# Mutating a nanobody against a colicin D domain protein

The target is a colicin D domain-containing protein from Haloferacaceae: MGDRHRNSGASTPEKFKHASDFGVSGSWNKENKQKFKRALIDHITDSDTIVIDGTYHNKPVIHLFNTVTNNNVITSQSGEFISGWALSEDQKKHITTTGDL

The starting nanobody, numbered sequentially rather than by an antibody scheme, is: QVQLVESGGGLVQAGGSLRLSCAASGRTFRIFAMGWFRQAPGKERESVAAINSRTGSTHYADSVKGRFTISRDNSKNTVYLQMNSLKPEDTAVYYCAALLLIFTLDEDWFDYWGQGTQVTVSS

Structure prediction before any mutation:
């Protein structure tokens, strides 16, 4: 049974913080959670997305980096979504050389 | 993207067996789990069985434990549902589903779904 997030405008969950980089805007509600997850799935299955094994805050993660959009999606080794956003040029350089953010 | 195609459904007598197959195609290297769901007329879709693609761990609904077995062919992007000792109550459309990304801990919905295959168990 899923939990329904109340739309409060006072708080946006950290995972939703960058949803606009993936084309999803608006409040944190069931509809927009589903849209954001779909956008993340479209991102990770896109032919321009590459897999980079690396770290995030010194923890091992998988970076799913799209070379066309510069969006990066970070998951745990077990497939849990951690975060994602459009990378700066410096961040892009870091993950493509060391895999670290 | 990912596409899922089910096969193996059909008409079978009670006590019989069927084996369903689900072939995944597309960018499948990130499938976390695959599973089987079913929906009988007038009822909610329910989980039947699931398999973790990395560990091979399985889960079954209580109503099918001991009769159904989910498995995956490691050399193919295909999962199977072996259904033994079938009962009229197993009559339903069976759907294959794939989970690519765990997004929230309290909401688990599968990311891709097949078109379904009909299983009809007659007495």
């Amino acid at each position: 049974m899923g939990d329904r997030h109340r739309n409060s405008g006072a708080s946006t969950p950290e995972k939703f913080k960058h949803a606009s980089d993936f084309g999803v805007s608006g409040s944190w509600n069931k509809e927009n959670k589903q849209k954001f997850k779909r956008a993340l799935i479209d991102h990770i299955t896109d032919s321009d997305t590459i897999v980079i094994d690396g770290t995030y805050h010194n923890k091992p993660v998988i970076h799913l980096f799209n070379t066309v959009t510069n969006n990066n999606v970070i998951t745990s080794q077990s497939g849990e979504f951690i975060s994602g956003w459009a990378l700066s040029e410096d961040q892009k350089k870091h993950i493509t050389t060391t895999g670290d953010l | 993207q990912v596409q899922l195609v089910e096969s193996g459904g059909g008409l079978v007598q009670a006590g019989g067996s069927l084996r369903l197959s689900c072939a995944a195609s597309g960018r499948t290297f990130r499938i976390f789990a695959m599973g089987w769901f079913r929906q009988a007329p007038g009822k909610e879709r329910e989980s039947v069985a699931a398999i973790n693609s990395r560990t091979g761990s399985t889960h079954y609904a209580d109503s099918v434990k001991g009769r159904f077995t989910i498995s995956r062919d490691n050399s193919k992007n295909t999962v199977y549902l072996q259904m033994n000792s079938l009962k009229p109550e197993d009559t339903a459309v069976y759907y294959c589903a794939a989970l690519l990304l765990i997004f929230t801990l309290d909401e688990d919905w599968f990311d891709y779904w097949g078109q379904g295959t009909q299983v009809t168990v007659s007495s």

All structures and binding effects here are computed predictions, not laboratory measurements.

## 1. Arg27Ala/Phe29Ala/Leu99Ile/Leu101Tyr

In the binder's CDR1, Arg27 contacts target Thr45, Asp46 and Thr49, and Phe29 touches Val51. In CDR3, Leu99 grazes target Lys37, while Leu101 hydrogen-bonds to it and lies against Leu40, Ile41 and Phe81. What are these mutations likely to do to binding?

Likely diminish it greatly, with no reliable pose predicted. The alanines remove CDR1 side chains, and tyrosine may crowd a hydrophobic patch. The starting design remains the parent sequence.

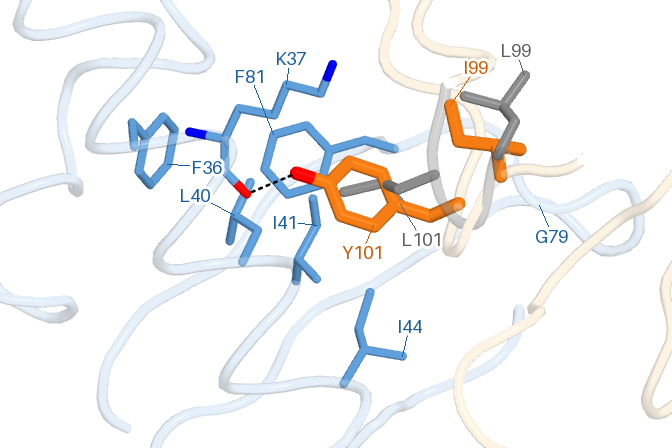
Leu101Tyr and Leu99Ile near target Leu40, Ile41 and Phe81, with old side chains gray, new ones orange and target residues blue. Here and below, any dashes link polar atoms that lie close in one sampled model; the text follows the consensus of the predictions, so the two can differ.

## 2. Arg27Tyr/Ile102Leu/Phe103Glu

Binder Arg27 hydrogen-bonds to the target's backbone, and Ile102 pairs backbone to backbone with target Gly79 and Phe81. Binder Phe103 sits among target Trp28, Lys33, Phe36, Lys37, Leu40 and Phe81. What's the likely effect?

Likely a large loss in binding. The model cannot place this mutant confidently, plausibly because glutamate brings charge into a mostly hydrophobic pocket.

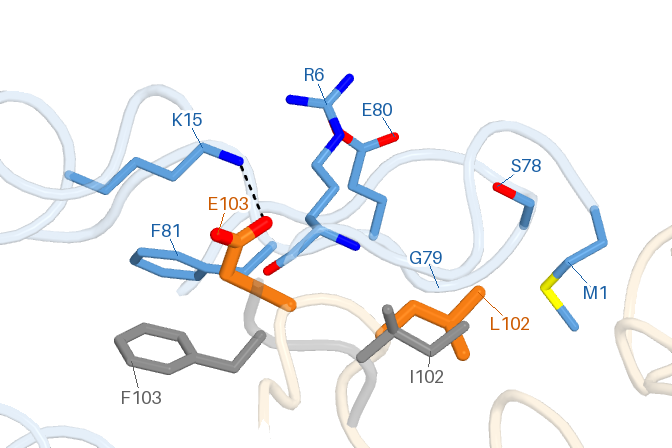
Phe103Glu and Ile102Leu with target Lys15, Glu80 and Phe81.

## 3. Leu101Ser/Ile102Tyr

Binder Leu101 covers target Leu40, Ile41 and Phe81, and Ile102 rests against target Glu80. These mutations would impair recognition of the target: true?

True, predicted recognition is badly impaired, and no convincing complex forms. Small, polar serine probably leaves the hydrophobic patch uncovered, though the tyrosine may contribute.

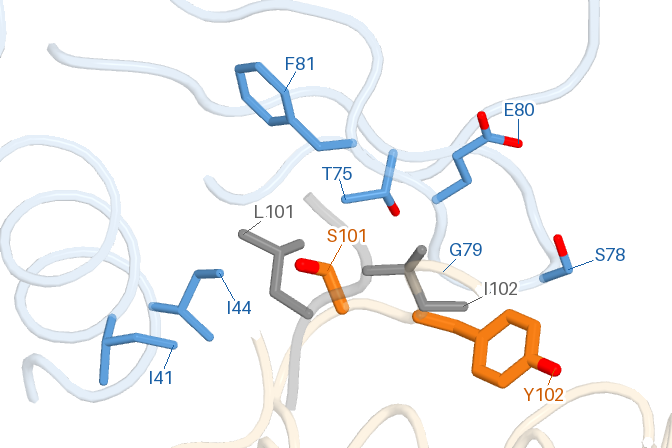
Ile102Tyr and Leu101Ser with target Ile41, Ile44 and Phe81.

## 4. Asp106Tyr/Tyr112Gly

In CDR3, Asp106 has no lasting target contact, while Tyr112 leans on target Ile41. Does this pair reduce binding?

Yes, predicted binding drops sharply and the pose becomes uncertain. Glycine removes the ring that covers Ile41 and may loosen the loop's base.

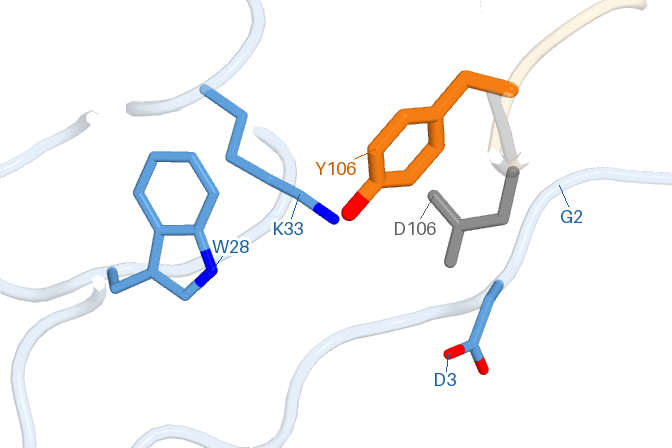
Asp106Tyr overlaid on the parent's pose, with target Trp28 and Lys33.

## 5. Phe32Leu/Ile102Lys/Glu107Leu

Binder Phe32 brushes target Ser78, Ile102 pairs with the target's backbone, and Glu107 forms a salt bridge with target Lys33. Does binding go down after these mutations?

Yes, it is predicted to go far down, leaving no trustworthy pose. Leucine cannot form the salt bridge, and the new lysine may be unwelcome near a lysine-rich surface.

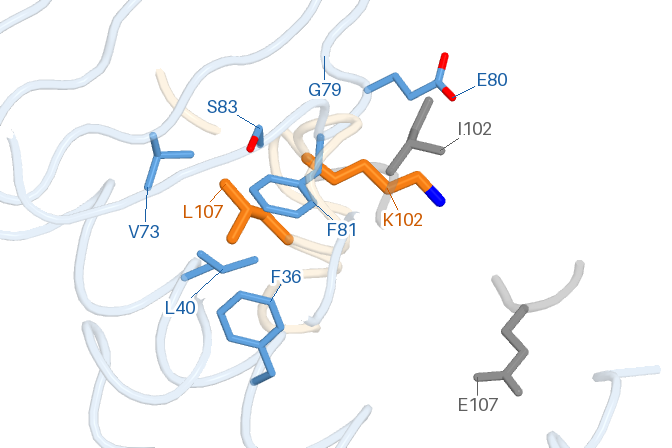
Ile102Lys and Glu107Leu overlaid on the parent's pose, with target Gly79, Glu80 and Phe81.

## 6. Ile102Leu/Phe103Tyr/Tyr112Gln

Binder Ile102 touches target Glu80, Phe103 fills the pocket beside target Phe36, and Tyr112 meets target Ile41. What is this mutant likely to do to binding?

Likely weaken it severely, with no dependable placement on the target. The pocket may have no room for tyrosine's hydroxyl, and glutamine is a poorer cover for Ile41.

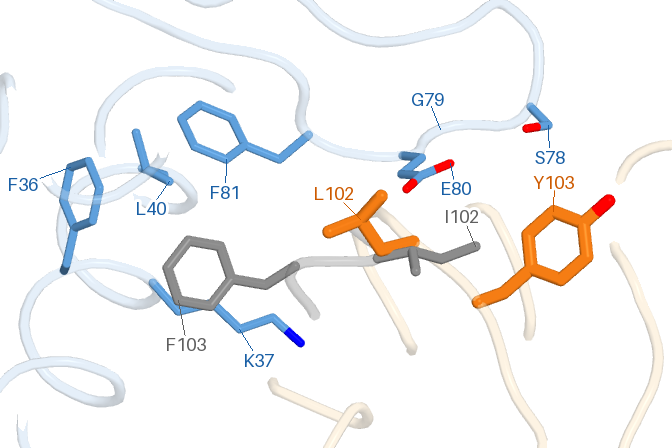
Phe103Tyr and Ile102Leu overlaid on the parent's pose, with target Phe36, Leu40 and Phe81.

## 7. Phe32Thr/Ile102Arg/Phe103Glu

Binder Phe32 skims target Ser78, while Ile102 and Phe103 both meet target Phe81. What's the likely effect of replacing them?

Likely a major loss in binding, with the pose unresolved. Neighboring hydrophobic residues both become charged, and burying them would probably be costly.

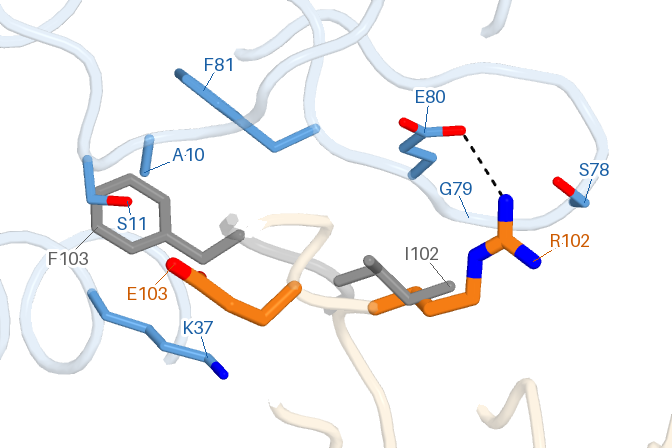
Phe103Glu and Ile102Arg with target Lys37, Glu80 and Phe81.

## 8. Thr55Val/Leu100Tyr/Phe103Leu/Leu105Pro

Binder Thr55 (CDR2) and Leu105 (CDR3) make no stable target contact. Leu100 grazes target Ile41, Ile44 and Thr45, and Phe103 occupies the pocket. Is it true that these mutations would impair recognition?

Not true; predicted recognition improves, and this mutant becomes the parent sequence. Tyr100 settles against Ile41 and Thr45. Leu103 loses target Leu40 but keeps the other pocket contacts and a backbone hydrogen bond to target Lys15. Pro105 brushes target Lys15 and Glu80, while Val55 stays clear. Leucine preserves the pocket's hydrophobic filling and proline may stiffen the loop, but no single mutation can be credited.

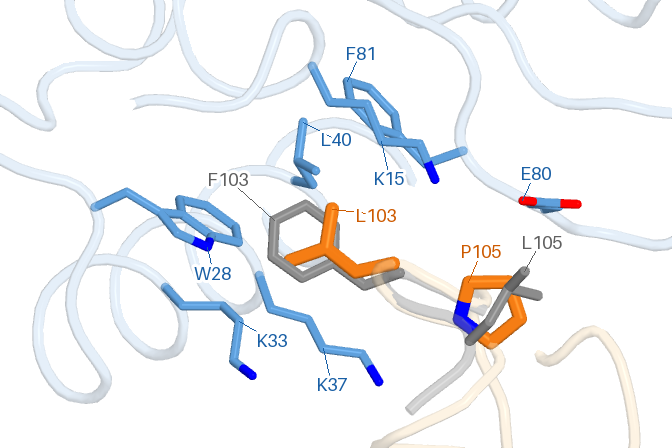
Phe103Leu and Leu105Pro with target Lys15, Trp28 and Phe81.

## 9. Leu103Ile/Thr104Ile

Binder Leu103 now fills the pocket, and Thr104 lightly touches target Trp28 and Lys33. Do these isoleucines reduce binding?

Yes, predicted binding falls steeply, and no credible pose remains. Isoleucine branches nearer the backbone than leucine, so the pocket may be sensitive to shape, although Thr104Ile could also be responsible.

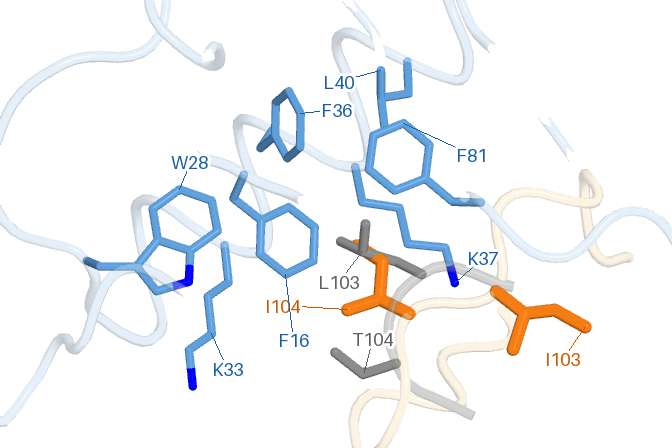
Leu103Ile and Thr104Ile with target Trp28, Phe36 and Phe81.

## 10. Phe32Met/Ser53Leu/Trp109Glu

In the current parent sequence, Phe32 lies against target Ser78 and Gly79, Ser53 has no regular partner, and Trp109 only skims target Lys37. Does binding go down with these mutations?

No, it is predicted to go up, making this the new parent sequence. Met32 and Glu109 keep their predecessors' contacts, and Leu53 gains none. Binder Ile102 and Leu103 even lose some packing, so contacts don't explain the gain. Glutamate may suit the nearby positive charge.

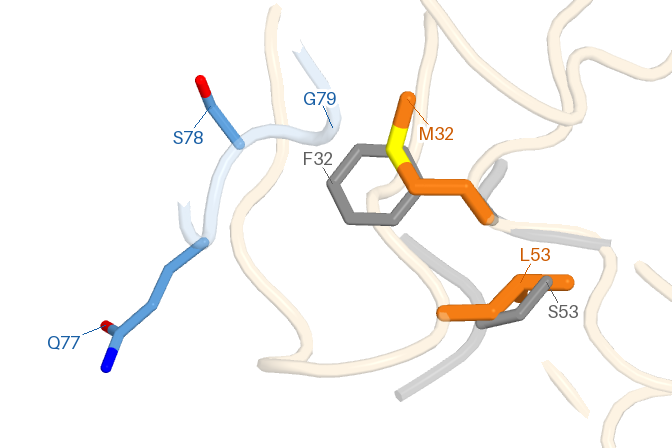
Phe32Met and Ser53Leu with target Gln77, Ser78 and Gly79.

## 11. Phe29Asp/Arg30Lys/Tyr100Leu

Binder Phe29 touches target Thr45, and Tyr100 covers target Ile41 and Thr45. Binder Arg30 hydrogen-bonds to the backbone of target Ile44 and Thr49 and rests on Ile44 and Val51. What are these mutations likely to do to binding?

Likely nothing much, so the parent sequence stays. Lys30 reproduces arginine's contacts, Asp29 leaves the target, and Leu100 keeps only Ile41. Binder Arg27 loses its hydrogen bond to Thr45. The Thr45 contacts may be dispensable, or gains and losses may cancel.

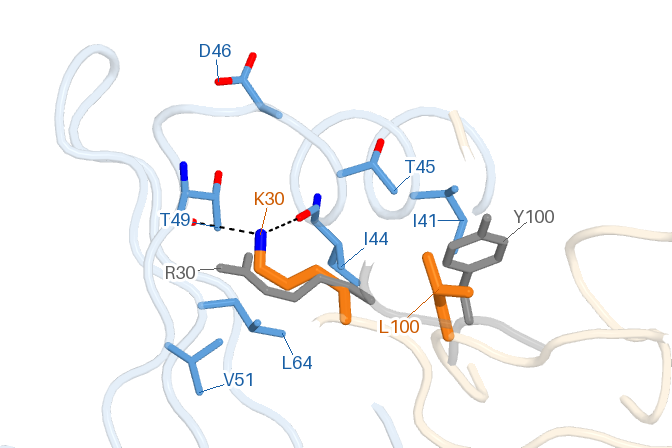
Arg30Lys and Tyr100Leu with target Ile41, Ile44 and Thr49.

## 12. Arg30Lys/Tyr100Leu/Ile102Phe

Binder Arg30 holds the backbone of target Ile44 and Thr49, Tyr100 meets Ile41 and Thr45, and Ile102 pairs with Gly79 and Phe81. What's the likely effect here?

Likely a large loss in binding. Phe102 keeps the pairing and packs against Gly79, and Leu100 touches Ile41, but Lys30 loses its hydrogen bonds and lies on target Ile44 and Leu64. The bulky ring may shift the binder, though this mutant also differs from the previous one in retaining Phe29.

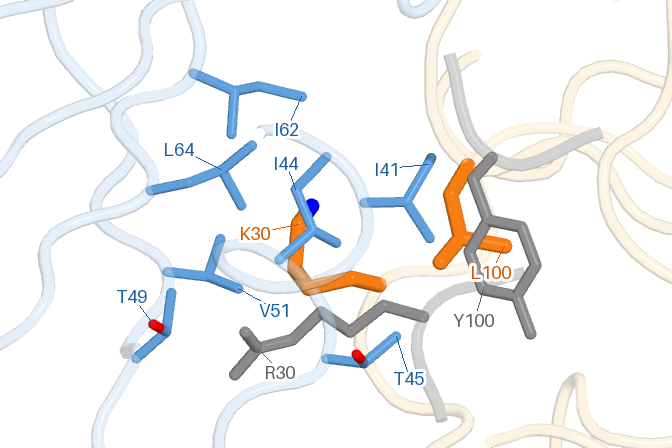
Arg30Lys and Tyr100Leu with target Ile41, Ile44 and Leu64.

## 13. Arg30Lys/Asp111Tyr

Binder Arg30 grips the target around Ile44, while Asp111 forms a salt bridge with target Lys37 and touches Ile41. This pair would impair recognition: true?

True, predicted recognition suffers greatly. Lys30 still hydrogen-bonds to the target's backbone, and Tyr111 lies against target Arg38 and Ile41. However, the salt bridge disappears, as does binder Leu101's backbone hydrogen bond to Lys37. The new packing apparently cannot replace that hold on the lysine.

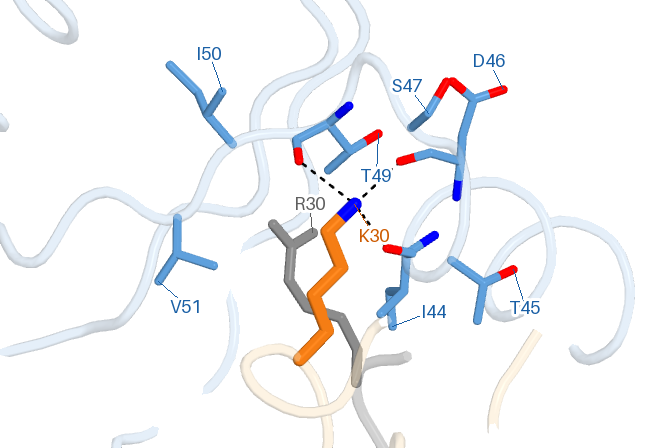
Arg30Lys with target Ile44, Asp46 and Thr49.

## 14. Arg27Asn/Arg54Tyr/Ile102Thr/Asp111Leu

Binder Arg27 hydrogen-bonds to target Thr45, Arg54 touches target Ile62, Ile102 pairs with the target's backbone, and Asp111 bridges to target Lys37. Do these mutations reduce binding?

Yes, the predicted reduction is large, and the model finds no firm pose. Leucine cannot balance Lys37's charge, which is one plausible cause among several.

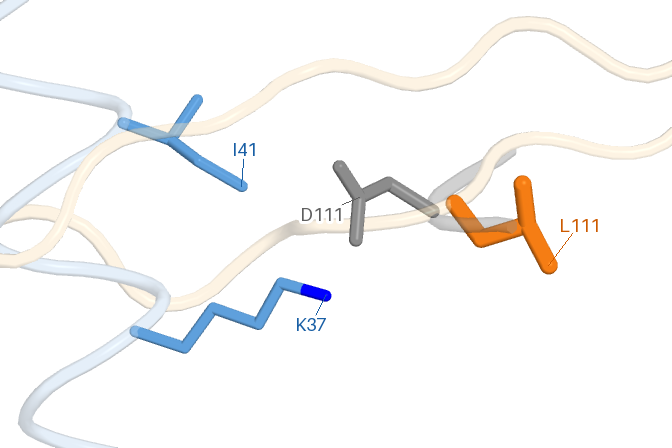
Asp111Leu overlaid on the parent's pose, with target Lys37 and Ile41.

## 15. Asn52Arg/Ile102Leu/Glu107Asp

Binder Asn52 brushes target Ser78, Ile102 pairs with target Gly79 and Phe81, and Glu107 bridges to target Lys33 and Lys37. Does binding go down after these changes?

Yes, it is predicted to go down. Arg52 rests on Ser78 and Leu102 keeps the pairing, but Asp107 reaches only Lys37, and binder Leu101 stops packing against that lysine. Aspartate is probably too short to span both lysines.

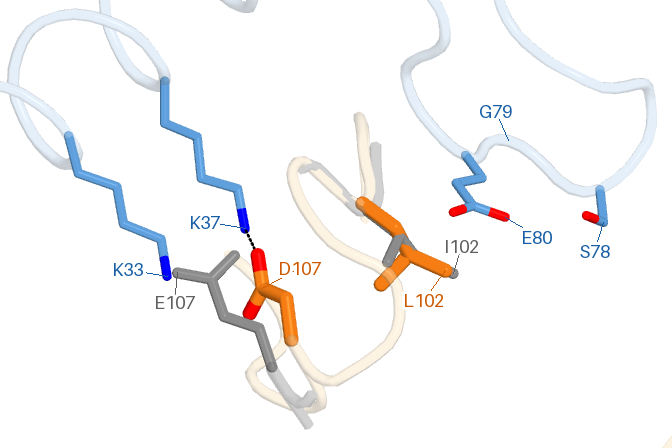
Ile102Leu and Glu107Asp with target Lys33, Lys37 and Gly79.

## 16. Arg27Val/Arg30Phe/Leu101Phe/Glu107Gln

Binder Arg27 and Arg30 hydrogen-bond to the target around Thr45, Leu101 covers the patch at target Leu40, and Glu107 engages target Lys33 and Lys37. What is this mutant likely to do to binding?

Likely diminish it. Val27 and Phe30 still pack against the target but lose the hydrogen bonds, and neutral Gln107 lets go. Phe101 fits, adding target Ile41. Extra hydrophobic contact seems not to repay the lost polar interactions.

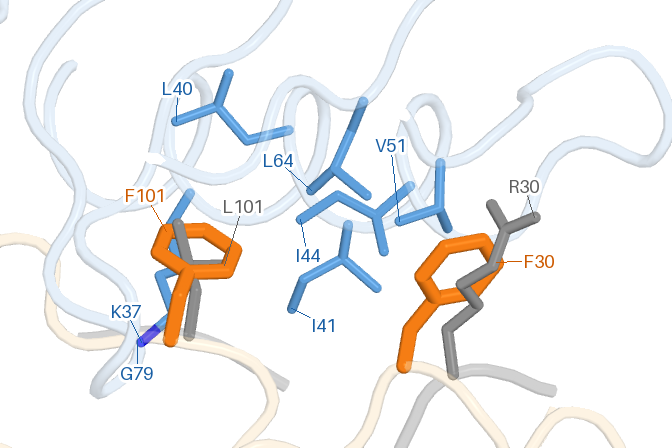
Leu101Phe and Arg30Phe with target Leu40, Ile44 and Val51.

## 17. Phe29Asp/Asp111Tyr

Binder Phe29 rests on target Thr45, and Asp111 contacts target Lys37 and Ile41. What's the likely effect of this pair?

Likely a loss in binding. Neither new residue stays in contact with the target, and binder Leu101 loses its hydrogen bond and packing with Lys37. That bond also vanishes in mutant 13, which points to their shared Asp111Tyr.

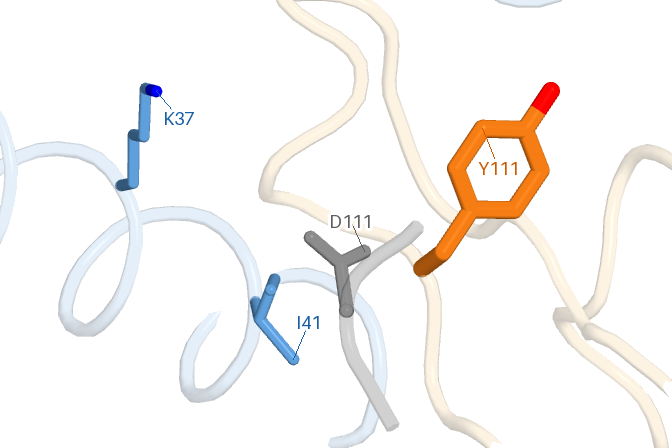
Asp111Tyr with target Lys37 and Ile41.

## 18. Phe29Asp/Tyr100Leu

Binder Phe29 and Tyr100 both touch target Thr45, and Tyr100 also covers Ile41. Is it true that replacing them would impair recognition?

Not true; predicted recognition improves, and this mutant becomes the parent sequence. Asp29 leaves the target, and binder Arg27 loses its hydrogen bond to Thr45. Leu100 keeps Ile41, which binder Tyr112 now touches too, though these contacts only partly explain the gain. Mutant 11 differs only by Arg30Lys and shows no improvement, so the predictions prefer arginine there.

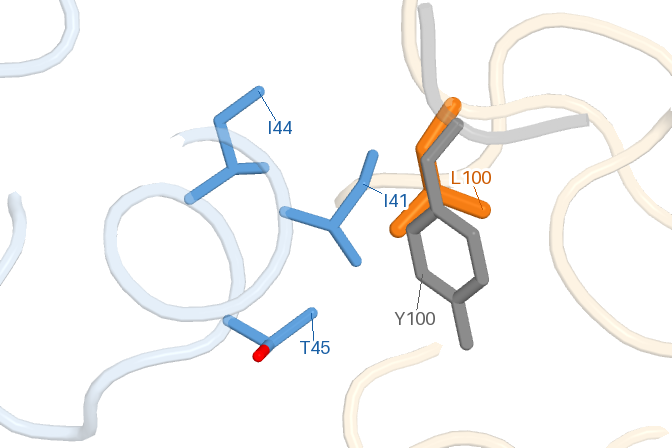
Tyr100Leu with target Ile41, Ile44 and Thr45.

## What the predictions favor

Mutant 18 is the best design, with a confidently modelled interface and far better predicted binding than the start. It carries Phe29Asp/Phe32Met/Ser53Leu/Thr55Val/Phe103Leu/Leu105Pro/Trp109Glu, with position 100 back to leucine.

Its sequence is: QVQLVESGGGLVQAGGSLRLSCAASGRTDRIMAMGWFRQAPGKERESVAAINLRVGSTHYADSVKGRFTISRDNSKNTVYLQMNSLKPEDTAVYYCAALLLILTPDEDEFDYWGQGTQVTVSS

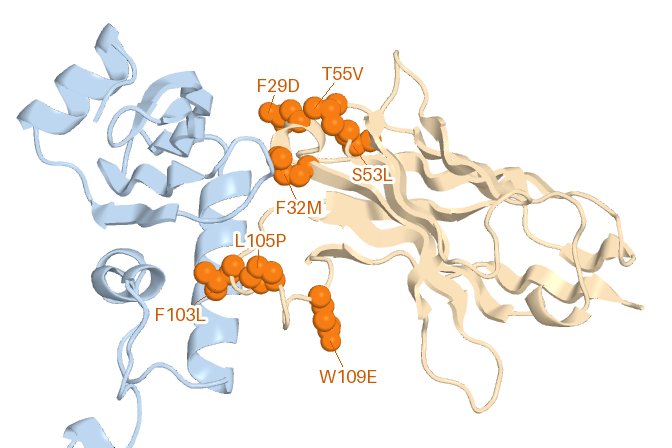
The final complex, with the target pale blue, the binder pale orange and side chains that differ from the start as orange spheres.

The predictions favor a hydrophobic CDR3 core. Binder Leu101 covers target Leu40, Ile44 and Phe81, Ile102 pairs with the backbone of Gly79 and Phe81, and Leu103 fills the pocket beside Phe36. Binder Leu100 and Tyr112 cover target Ile41.

Around that core, they favor acidic side chains: binder Glu107 for target Lys33, and Asp108 and Asp111 for target Lys37. In CDR1, arginine at position 30 holds the backbone of target Ile44 and Thr49, and Met32 lies against Ser78 and Gly79, while position 29 needs no aromatic ring.

Most mutations are tested only in combination, so the warnings are tentative. The predictions argue against charged or polar residues at binder positions 101 to 103, replacing Ile102, isoleucines at 103 and 104 together, shortening or neutralizing Glu107, and trading Asp111's charge for bulk.